The target was 5-formyltetrahydrofolate cyclo-ligase from unclassified Gammaproteobacteria.

Target sequence: MTKKEARNNIKRHFSNLSTKQKINLDSKILKNFKKFIDTSKYQKIGSYFSLNNEVSTKGLNEYLDEKGINIFLPKISEVKNNKKLNFLEYSREDSLIENEYSVLEPSKRMNEIEIKDLDLILIPLRAVNKNLFRLGYGGGFYDFSLSGIKPIKCLGLGYEFQIVNDLDIEPHDLKLGGLITPEGYFKNAL

Starting minibinder: SEQEITRAAHRLVERLSAEGADPLEMSREYKRRAEALPPDDPLAIFLMQTANAFHFEATLRRSR

A model of the two together, with the target as the first chain:
């Protein structure tokens, strides 16, 4: 299955989810995150602000904030054609603004963290294969920015239909250390 | 170590799958065994990882 075919198939799966179904799946993922991830090990987590075609992080980000964990959200570089994501400290009271990719980002100057200093990074995806190589949204931002980051720090959030057996993978595609789904937590044998 | 537990779970899933074990049945059985133990017990952690790995195998087979 090509990357284009996989993205199209996953887009159809998302469009077939009712609001109720998506809320239920996102709730199960949050329950599994709480069950399987020992947050006492982490102080600084890279998260994301979810789009409708992603696993929702709204409840998860609230949970991490309640645990006293510093959350950092990705912001695209202001330099054109630079695929580097900058992770900026965020709290729930901070303002968010929409960027040129229609993605919400922190609106005020915040403490930036070097990606290597994040303890864990929550990663949105279109698909994953049997070896937890990630298919993203086509921009290459996570693949470029997390190049050289140990897979054990990279935690994917996904629905069961995003697991694809015969997905075409390239050498630079991001490898995940684990995947949380509504049905459980699959750790990669790294 | 945590990685050793994960690798052991993967090896068990691979071995039992080669012997013809049904991944959904095995996932349910290993989950049941894990839940009969304290959740921080290293054996419970191994059993739960094995259950999750069997479920992942079942999902991969449906996607083929």
């Amino acid at each position: 299955m090509t990357k284009k075919e996989a993205r199209n198939n996953i887009k159809r799966h998302f469009s077939n989810l009712s609001t109720k179904q998506k809320i239920n799946l996102d709730s199960k993922i949050l329950k599994n995150f709480k069950k399987f991830i020992d947050t006492s090990k982490y102080q600084k987590i890279g998260s994301y602000f979810s789009l409708n075609n992603e696993v929702s992080t709204k409840g998860l980000n609230e949970y991490l904030d309640e645990k006293g964990i510093n959350i950092f959200l990705p912001k695209i570089s202001e330099v054109k054609n630079n695929k580097k994501l900058n992770f900026l400290e965020y709290s729930r009271e901070d303002s968010l603004i929409e960027n040129e990719y229609s993605v919400l980002e922190p609106s005020k100057r915040m403490n930036e963290i070097e990606i290597k200093d994040l303890d864990l990074i929550l990663i949105p995806l279109r698909a994953v294969n049997k070896n937890l190589f990630r298919l993203g949204y086509g921009g290459g931002f996570y693949d470029f920015s997390l190049s050289g980051i140990k897979p054990i720090k990279c935690l994917g959030l996904g629905y069961e239909f995003q697991i694809v057996n015969d997905l075409d993978i390239e050498p630079h595609d991001l490898k995940l250390g684990g995947l949380i789904t509504p049905e459980g937590y699959f750790k990669n044998a790294l | 170590s945590e990685q050793e537990i994960t690798r052991a779970a993967h090896r068990l899933v691979e071995r039992l799958s080669a012997e013809g074990a049904d991944p959904l049945e095995m996932s349910r059985e290993y989950k049941r065994r894990a839940e009969a133990l304290p959740p921080d017990d290293p054996l419970a952690i191994f059993l739960m990882q094995t259950a999750n790995a069997f479920h992942f195998e079942a999902t991969l087979r449906r996607s083929r």

Nothing was measured at the bench; all structures and effects on binding were computed.

## Mutant 1: N52H

Asn52, on the binder's third helix, lay against target Tyr185 and hydrogen-bonded to its backbone. N52H appeared to improve predicted binding and became the incumbent. Histidine kept both interactions and also reached target Phe36 and Gly184, so its ring probably filled more of the site without sacrificing the polar contact.

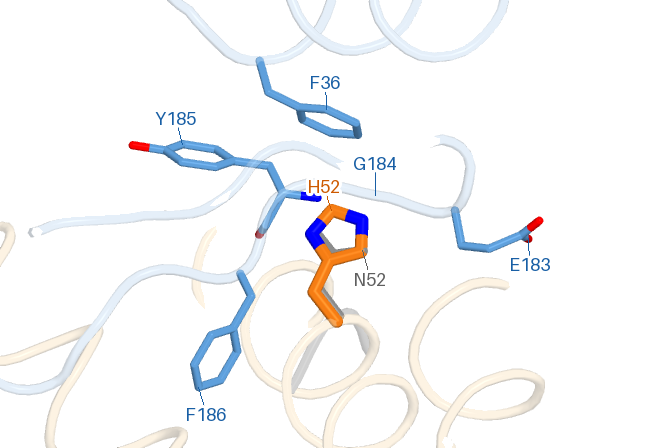
N52H, with the old side chain gray, the new one orange, and target residues including Phe36, Gly184 and Tyr185 blue. In every panel, a dashed line is a polar contact in that particular model; some don't hold up in repeat predictions, and the text doesn't count them.

## Mutant 2: H10F, H52D, S63Q

Binder His10, His52 and Ser63 hydrogen-bonded to the target backbone at Lys187, Tyr185 and Asn165, respectively. Against this triple mutant, the incumbent held a large predicted advantage. No reliable pose emerged. Phenylalanine cannot reproduce histidine's side-chain hydrogen bond, although any of the mutations could have been responsible.

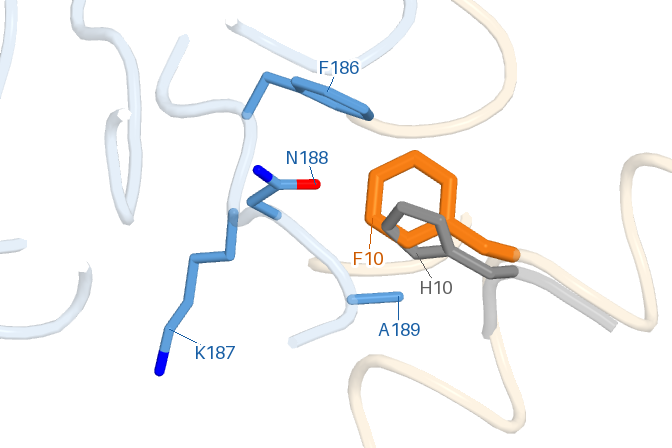
H10F overlaid on the incumbent's pose, beside target Phe186, Lys187, Asn188 and Ala189.

## Mutant 3: M48R

Met48, on the binder's third helix, rested on target Phe36. The binder bearing M48R was predicted to engage far less tightly than the incumbent. Its placement became uncertain, plausibly because a charged group suited this hydrophobic contact poorly.

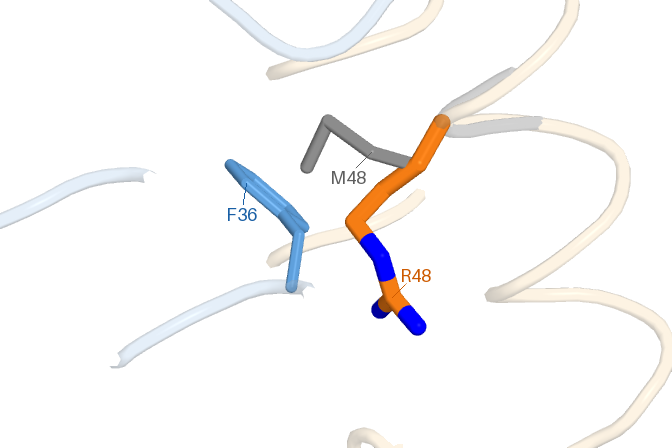
M48R superimposed on the incumbent's pose, next to target Phe36.

## Mutant 4: H52L, H55K, T59K

Along the same helix, binder His52 bonded to the backbone of target Tyr185, while His55 and Thr59 both hydrogen-bonded to target Glu160. Together, these mutations sharply reduced modelled binding. The complex was left poorly defined. Leucine's inability to make a side-chain hydrogen bond may have contributed, but its effect was not isolated.

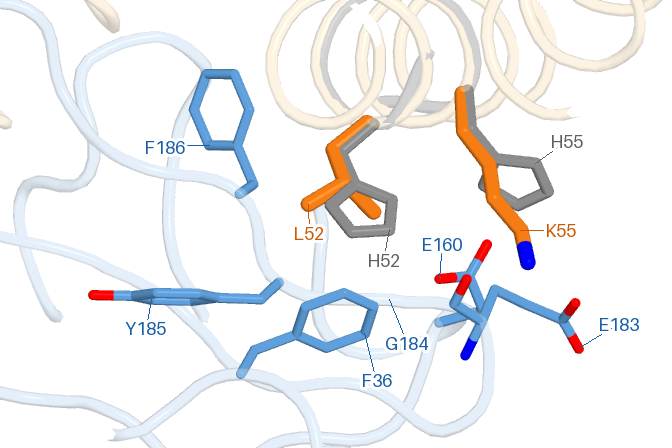
H52L and H55K on the incumbent's pose, near target Phe36, Glu160 and Tyr185.

## Mutant 5: F56Y, T59S, L60F

Binder Phe56 nestled among target Lys130, Leu132, Ile163 and Phe186, and its neighbours Thr59 and Leu60 shared the Ile163 contact. The combination appeared to impair predicted binding severely. No dependable arrangement was found. Burying a tyrosine hydroxyl in that largely nonpolar patch was one possible cost.

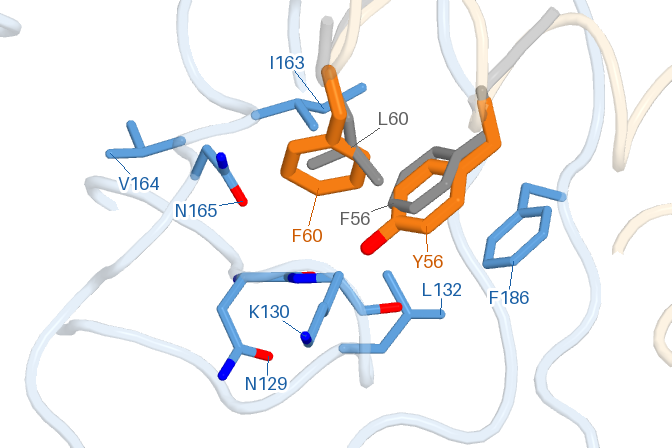
F56Y and L60F overlaid on the incumbent's pose, among target Lys130, Leu132, Ile163 and Phe186.

## Mutant 6: L60F

Leu60, near the end of the binder's third helix, touched target Lys130, Ile163 and Asn165. With L60F alone, the computed advantage went to the incumbent. Phenylalanine retained those partners and added target Val164, so the contacts did not explain the loss; perhaps the rigid ring fitted less comfortably.

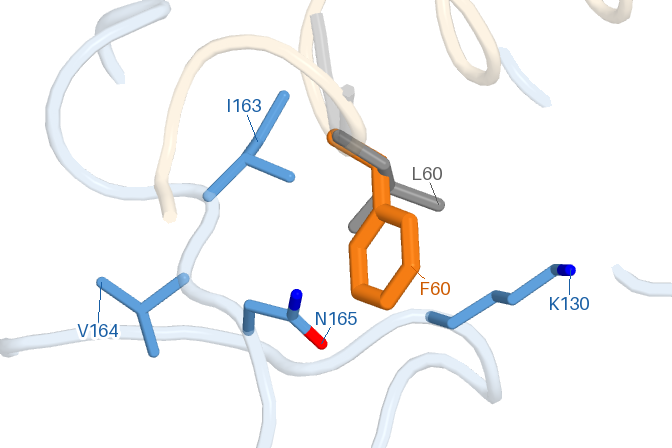
L60F beside target Lys130, Ile163, Val164 and Asn165.

## Mutant 7: R7K, E35A, L60F

Binder Arg7 bonded to the backbone of target Leu190, binder Glu35 paired with target Lys35, and binder Leu60 leaned on the target's Ile163 patch. This mutant was expected to bind much less tightly than the incumbent. Lys7 only grazed Leu190, Ala35 lost the salt bridge, and Phe60 missed Ile163. The weakened polar contacts probably compounded the cost of L60F.

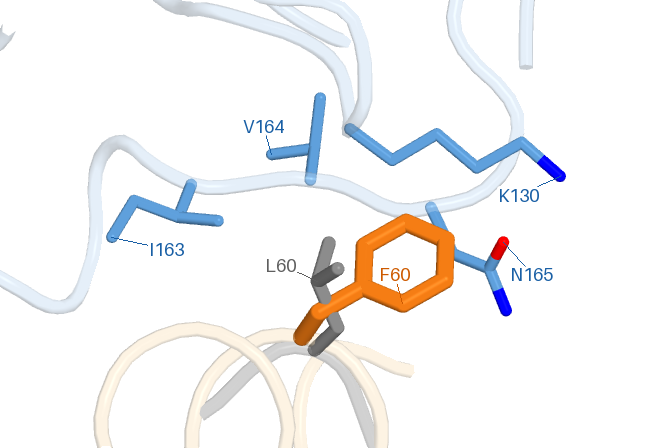
L60F within the triple mutant, with target Lys130, Ile163, Val164 and Asn165.

## Mutant 8: Q49E

Gln49, on the binder's third helix, lay against target Lys187. Q49E did not appreciably alter predicted binding and was set aside. Glutamate added a salt bridge to Lys187, but binder Glu2 lost its own, suggesting that the lysine had simply exchanged partners.

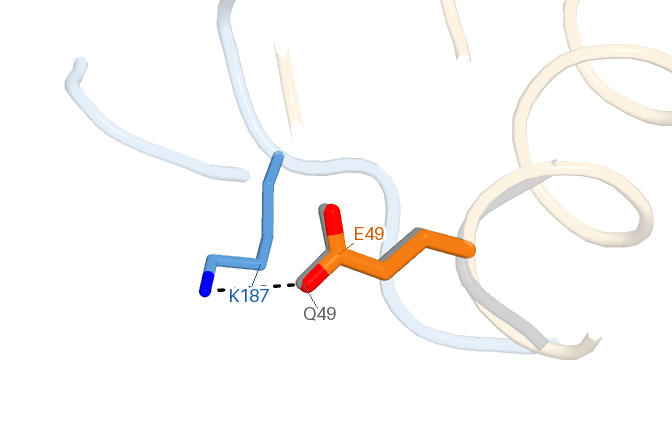
Q49E next to target Lys187.

## Mutant 9: H55K

Binder His55 hydrogen-bonded to target Glu160 and touched target Glu183. H55K appeared to have essentially no effect on computed binding, so histidine stayed. Lysine formed a salt bridge with Glu160 and still met Glu183, apparently an equivalent way of satisfying this acidic surface.

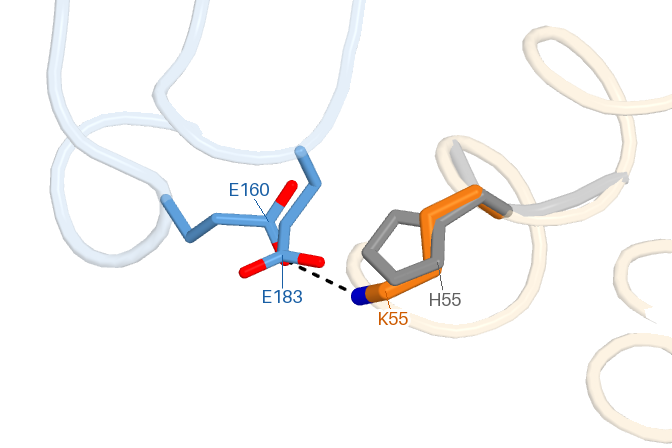
H55K with target Glu160 and Glu183.

## Mutant 10: F56M

Binder Phe56 occupied the target patch formed by Lys130, Leu132, Ile163 and Phe186. Between F56M and the incumbent, the prediction heavily favored the incumbent. The mutant could not be placed reliably. Methionine is also hydrophobic, so the ring's shape and bulk probably mattered as well as its greasiness.

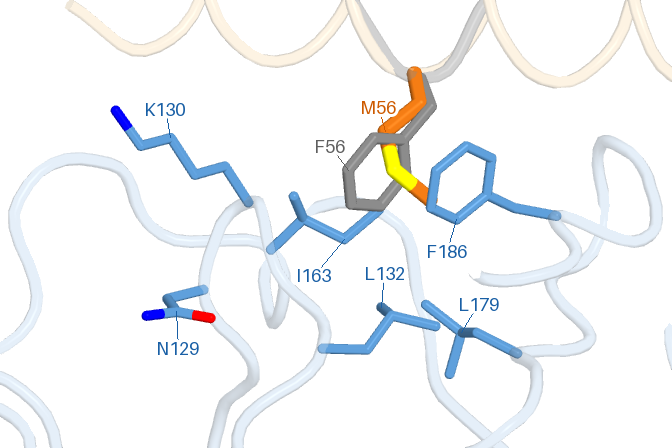
F56M on the incumbent's pose, among target Lys130, Leu132, Ile163 and Phe186.

## Mutant 11: R15K, Q49E, T59A

In the binder, Arg15 had no lasting target contact, Gln49 touched target Lys187, and Thr59 met target Ile163 and hydrogen-bonded to target Glu160. The triple mutant was predicted to engage more tightly than the incumbent and replaced it, with His52 retained.

Lys15 remained uninvolved, Glu49 formed a salt bridge with Lys187, and Ala59 kept only Ile163. Binder Ser63 gained contact with target Val164, while binder Glu2 lost its bridges to target Lys41 and Lys187. The smaller, helix-favoring alanine may have let the helix settle better. However, Q49E alone had been neutral and the others were never tested singly, so no one mutation earned the credit.

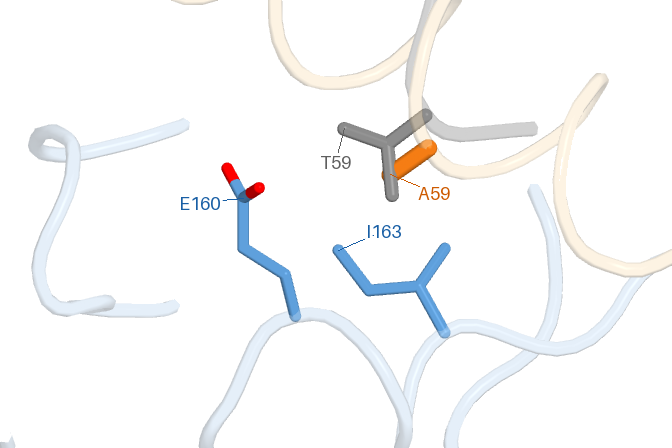
T59A beside target Glu160 and Ile163.

## Mutant 12: T6Y

Thr6, on the binder's first helix, sat against target Lys187. In this binder, T6Y greatly reduced predicted binding. No convincing pose remained, possibly because tyrosine was too large for the space.

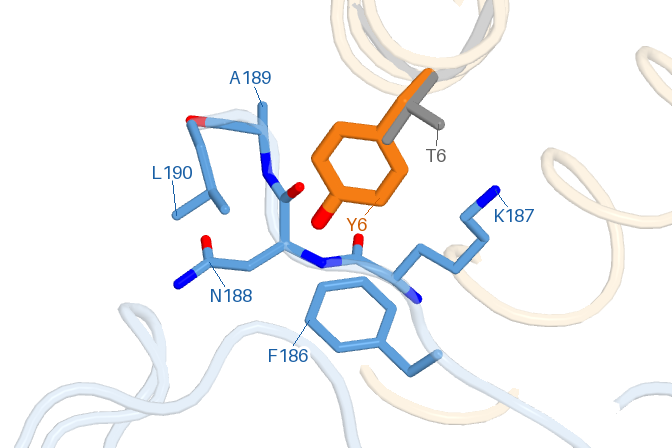
T6Y overlaid on the incumbent's pose, along target Phe186 through Leu190.

## Mutant 13: E2K, H10M, S63Q

Binder Glu2 only brushed target Lys187. Binder His10 bonded to that residue's backbone amid target Phe186, Asn188 and Ala189, and binder Ser63 met target Val164 and Asn165. The mutations appeared to impair modelled binding drastically. The binding mode was unresolved. Losing His10 was a plausible cause, as in mutant 2, but both mutants also carried S63Q.

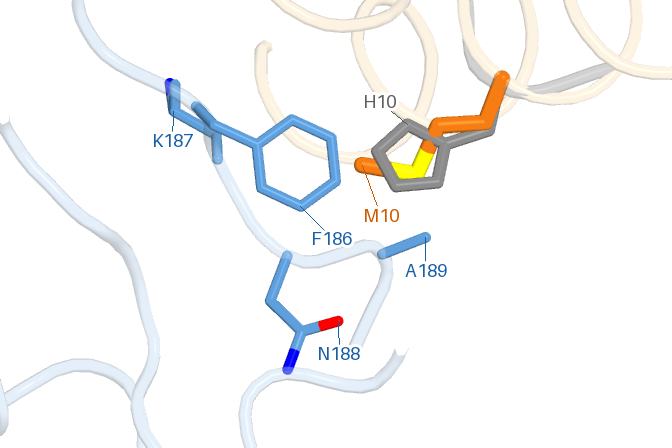
H10M superimposed on the incumbent's pose, along target Phe186 through Ala189.

## Mutant 14: E35R, E49K, H52Y

Binder Glu35 and Glu49 paired with target Lys35 and Lys187, and binder His52 bonded to target Tyr185. Here the predicted advantage lay overwhelmingly with the incumbent. The mutant had no trustworthy pose. Positive charges facing the lysines could have been repulsive, though H52Y might have sufficed.

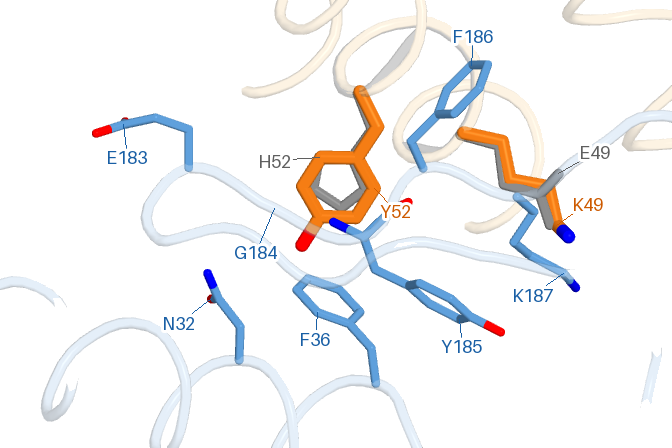
H52Y and E49K on the incumbent's pose, near target Phe36, Tyr185 and Lys187.

## Mutant 15: E35V, M48A, A59F

Binder Glu35, Met48 and Ala59 contacted target Lys35, Phe36 and Ile163, respectively. The binder bearing these mutations was computed to engage far less tightly than the incumbent. Its position was uncertain, and a lost charge pair, reduced hydrophobic contact or crowding at position 59 could each have contributed.

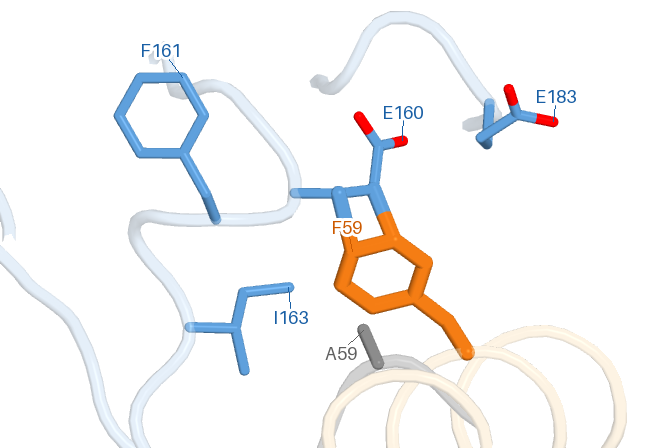
A59F with target Glu160, Phe161, Ile163 and Glu183.

## Mutant 16: Q3E, F56I, L60Q

Binder Gln3 bonded to the backbone of target Leu190, while binder Phe56 and Leu60 covered the patch around target Ile163. These mutations reduced predicted binding steeply. No clear complex emerged, perhaps because that patch lost an aromatic partner and gained a polar one.

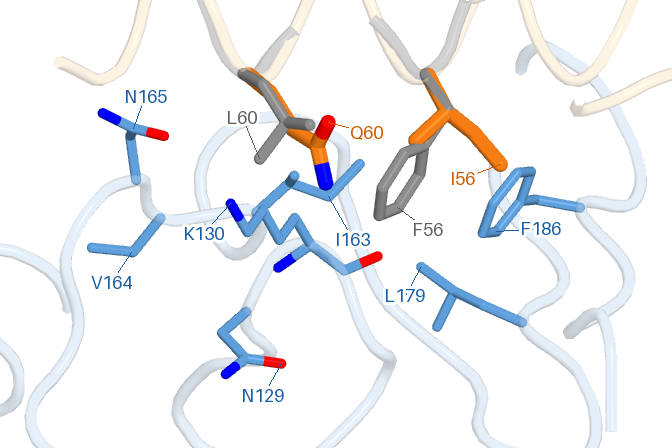
F56I and L60Q overlaid on the incumbent's pose, near target Lys130, Ile163, Asn165 and Phe186.

## Mutant 17: M48W

Binder Met48 still rested on target Phe36. M48W appeared to leave predicted binding about the same and was not kept. Tryptophan touched target Lys35 as well as Phe36, and binder Glu2 regained its bridge to target Lys41. Set beside M48R, this suggested that the site tolerated bulk better than positive charge.

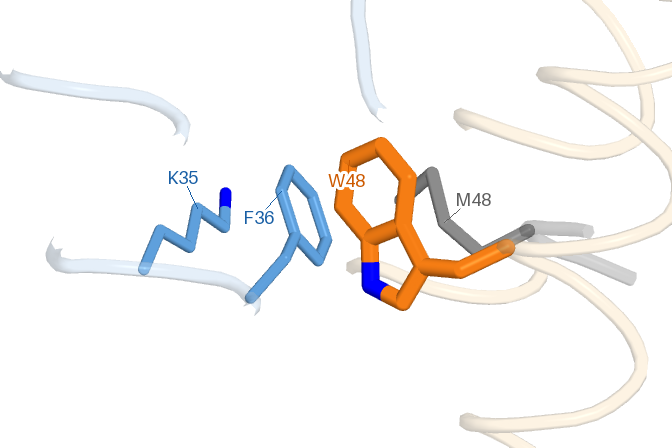
M48W against target Lys35 and Phe36.

## Mutant 18: H52Y

Binder His52 contacted target Phe36, Gly184 and Tyr185, hydrogen-bonding to the backbone of the last. Against H52Y alone, the incumbent had a wide computed advantage. Tyrosine kept those neighbours and added target Glu183, but lost the hydrogen bond. Both asparagine and histidine had made that bond, which was probably worth more than extra surface contact.

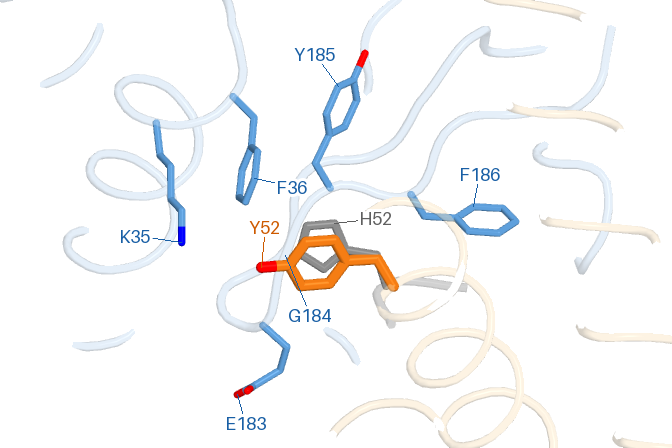
H52Y among target Phe36, Glu183, Gly184 and Tyr185.

## What the predictions favored

The best design was mutant 11, carrying R15K, Q49E, N52H and T59A. It was predicted to bind far better than the start, with a confidently modelled interface.

Final sequence: SEQEITRAAHRLVEKLSAEGADPLEMSREYKRRAEALPPDDPLAIFLMETAHAFHFEAALRRSR

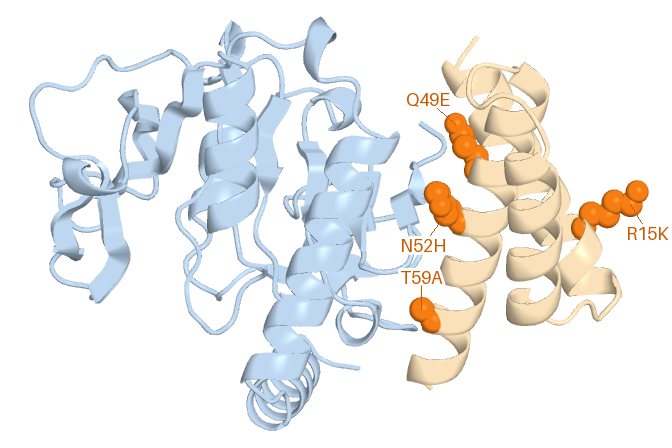
The final complex, with the target pale blue, the binder pale orange, and the side chains changed by R15K, Q49E, N52H and T59A as orange spheres.

The predictions favored a third helix that combined close nonpolar fit with hydrogen bonds to the target backbone. On the binder, that meant phenylalanine at 56 and leucine at 60 around target Ile163, histidine at 52 for the backbone of target Tyr185, and methionine or tryptophan at 48 against target Phe36. Alanine was sufficient at 59, and either histidine or lysine at 55 suited target Glu160.

On the first helix, they favored a compact residue at 6. Support for keeping binder Arg7 and His10 along the target's terminal backbone, and glutamates at 35 and 49 opposite its lysines, was less direct, coming from contacts and combined mutations.

The clearest things to avoid were tyrosine at 6 or 52, arginine at 48, methionine at 56 and, less severely, phenylalanine at 60. Touching more of the target did not by itself improve predicted binding.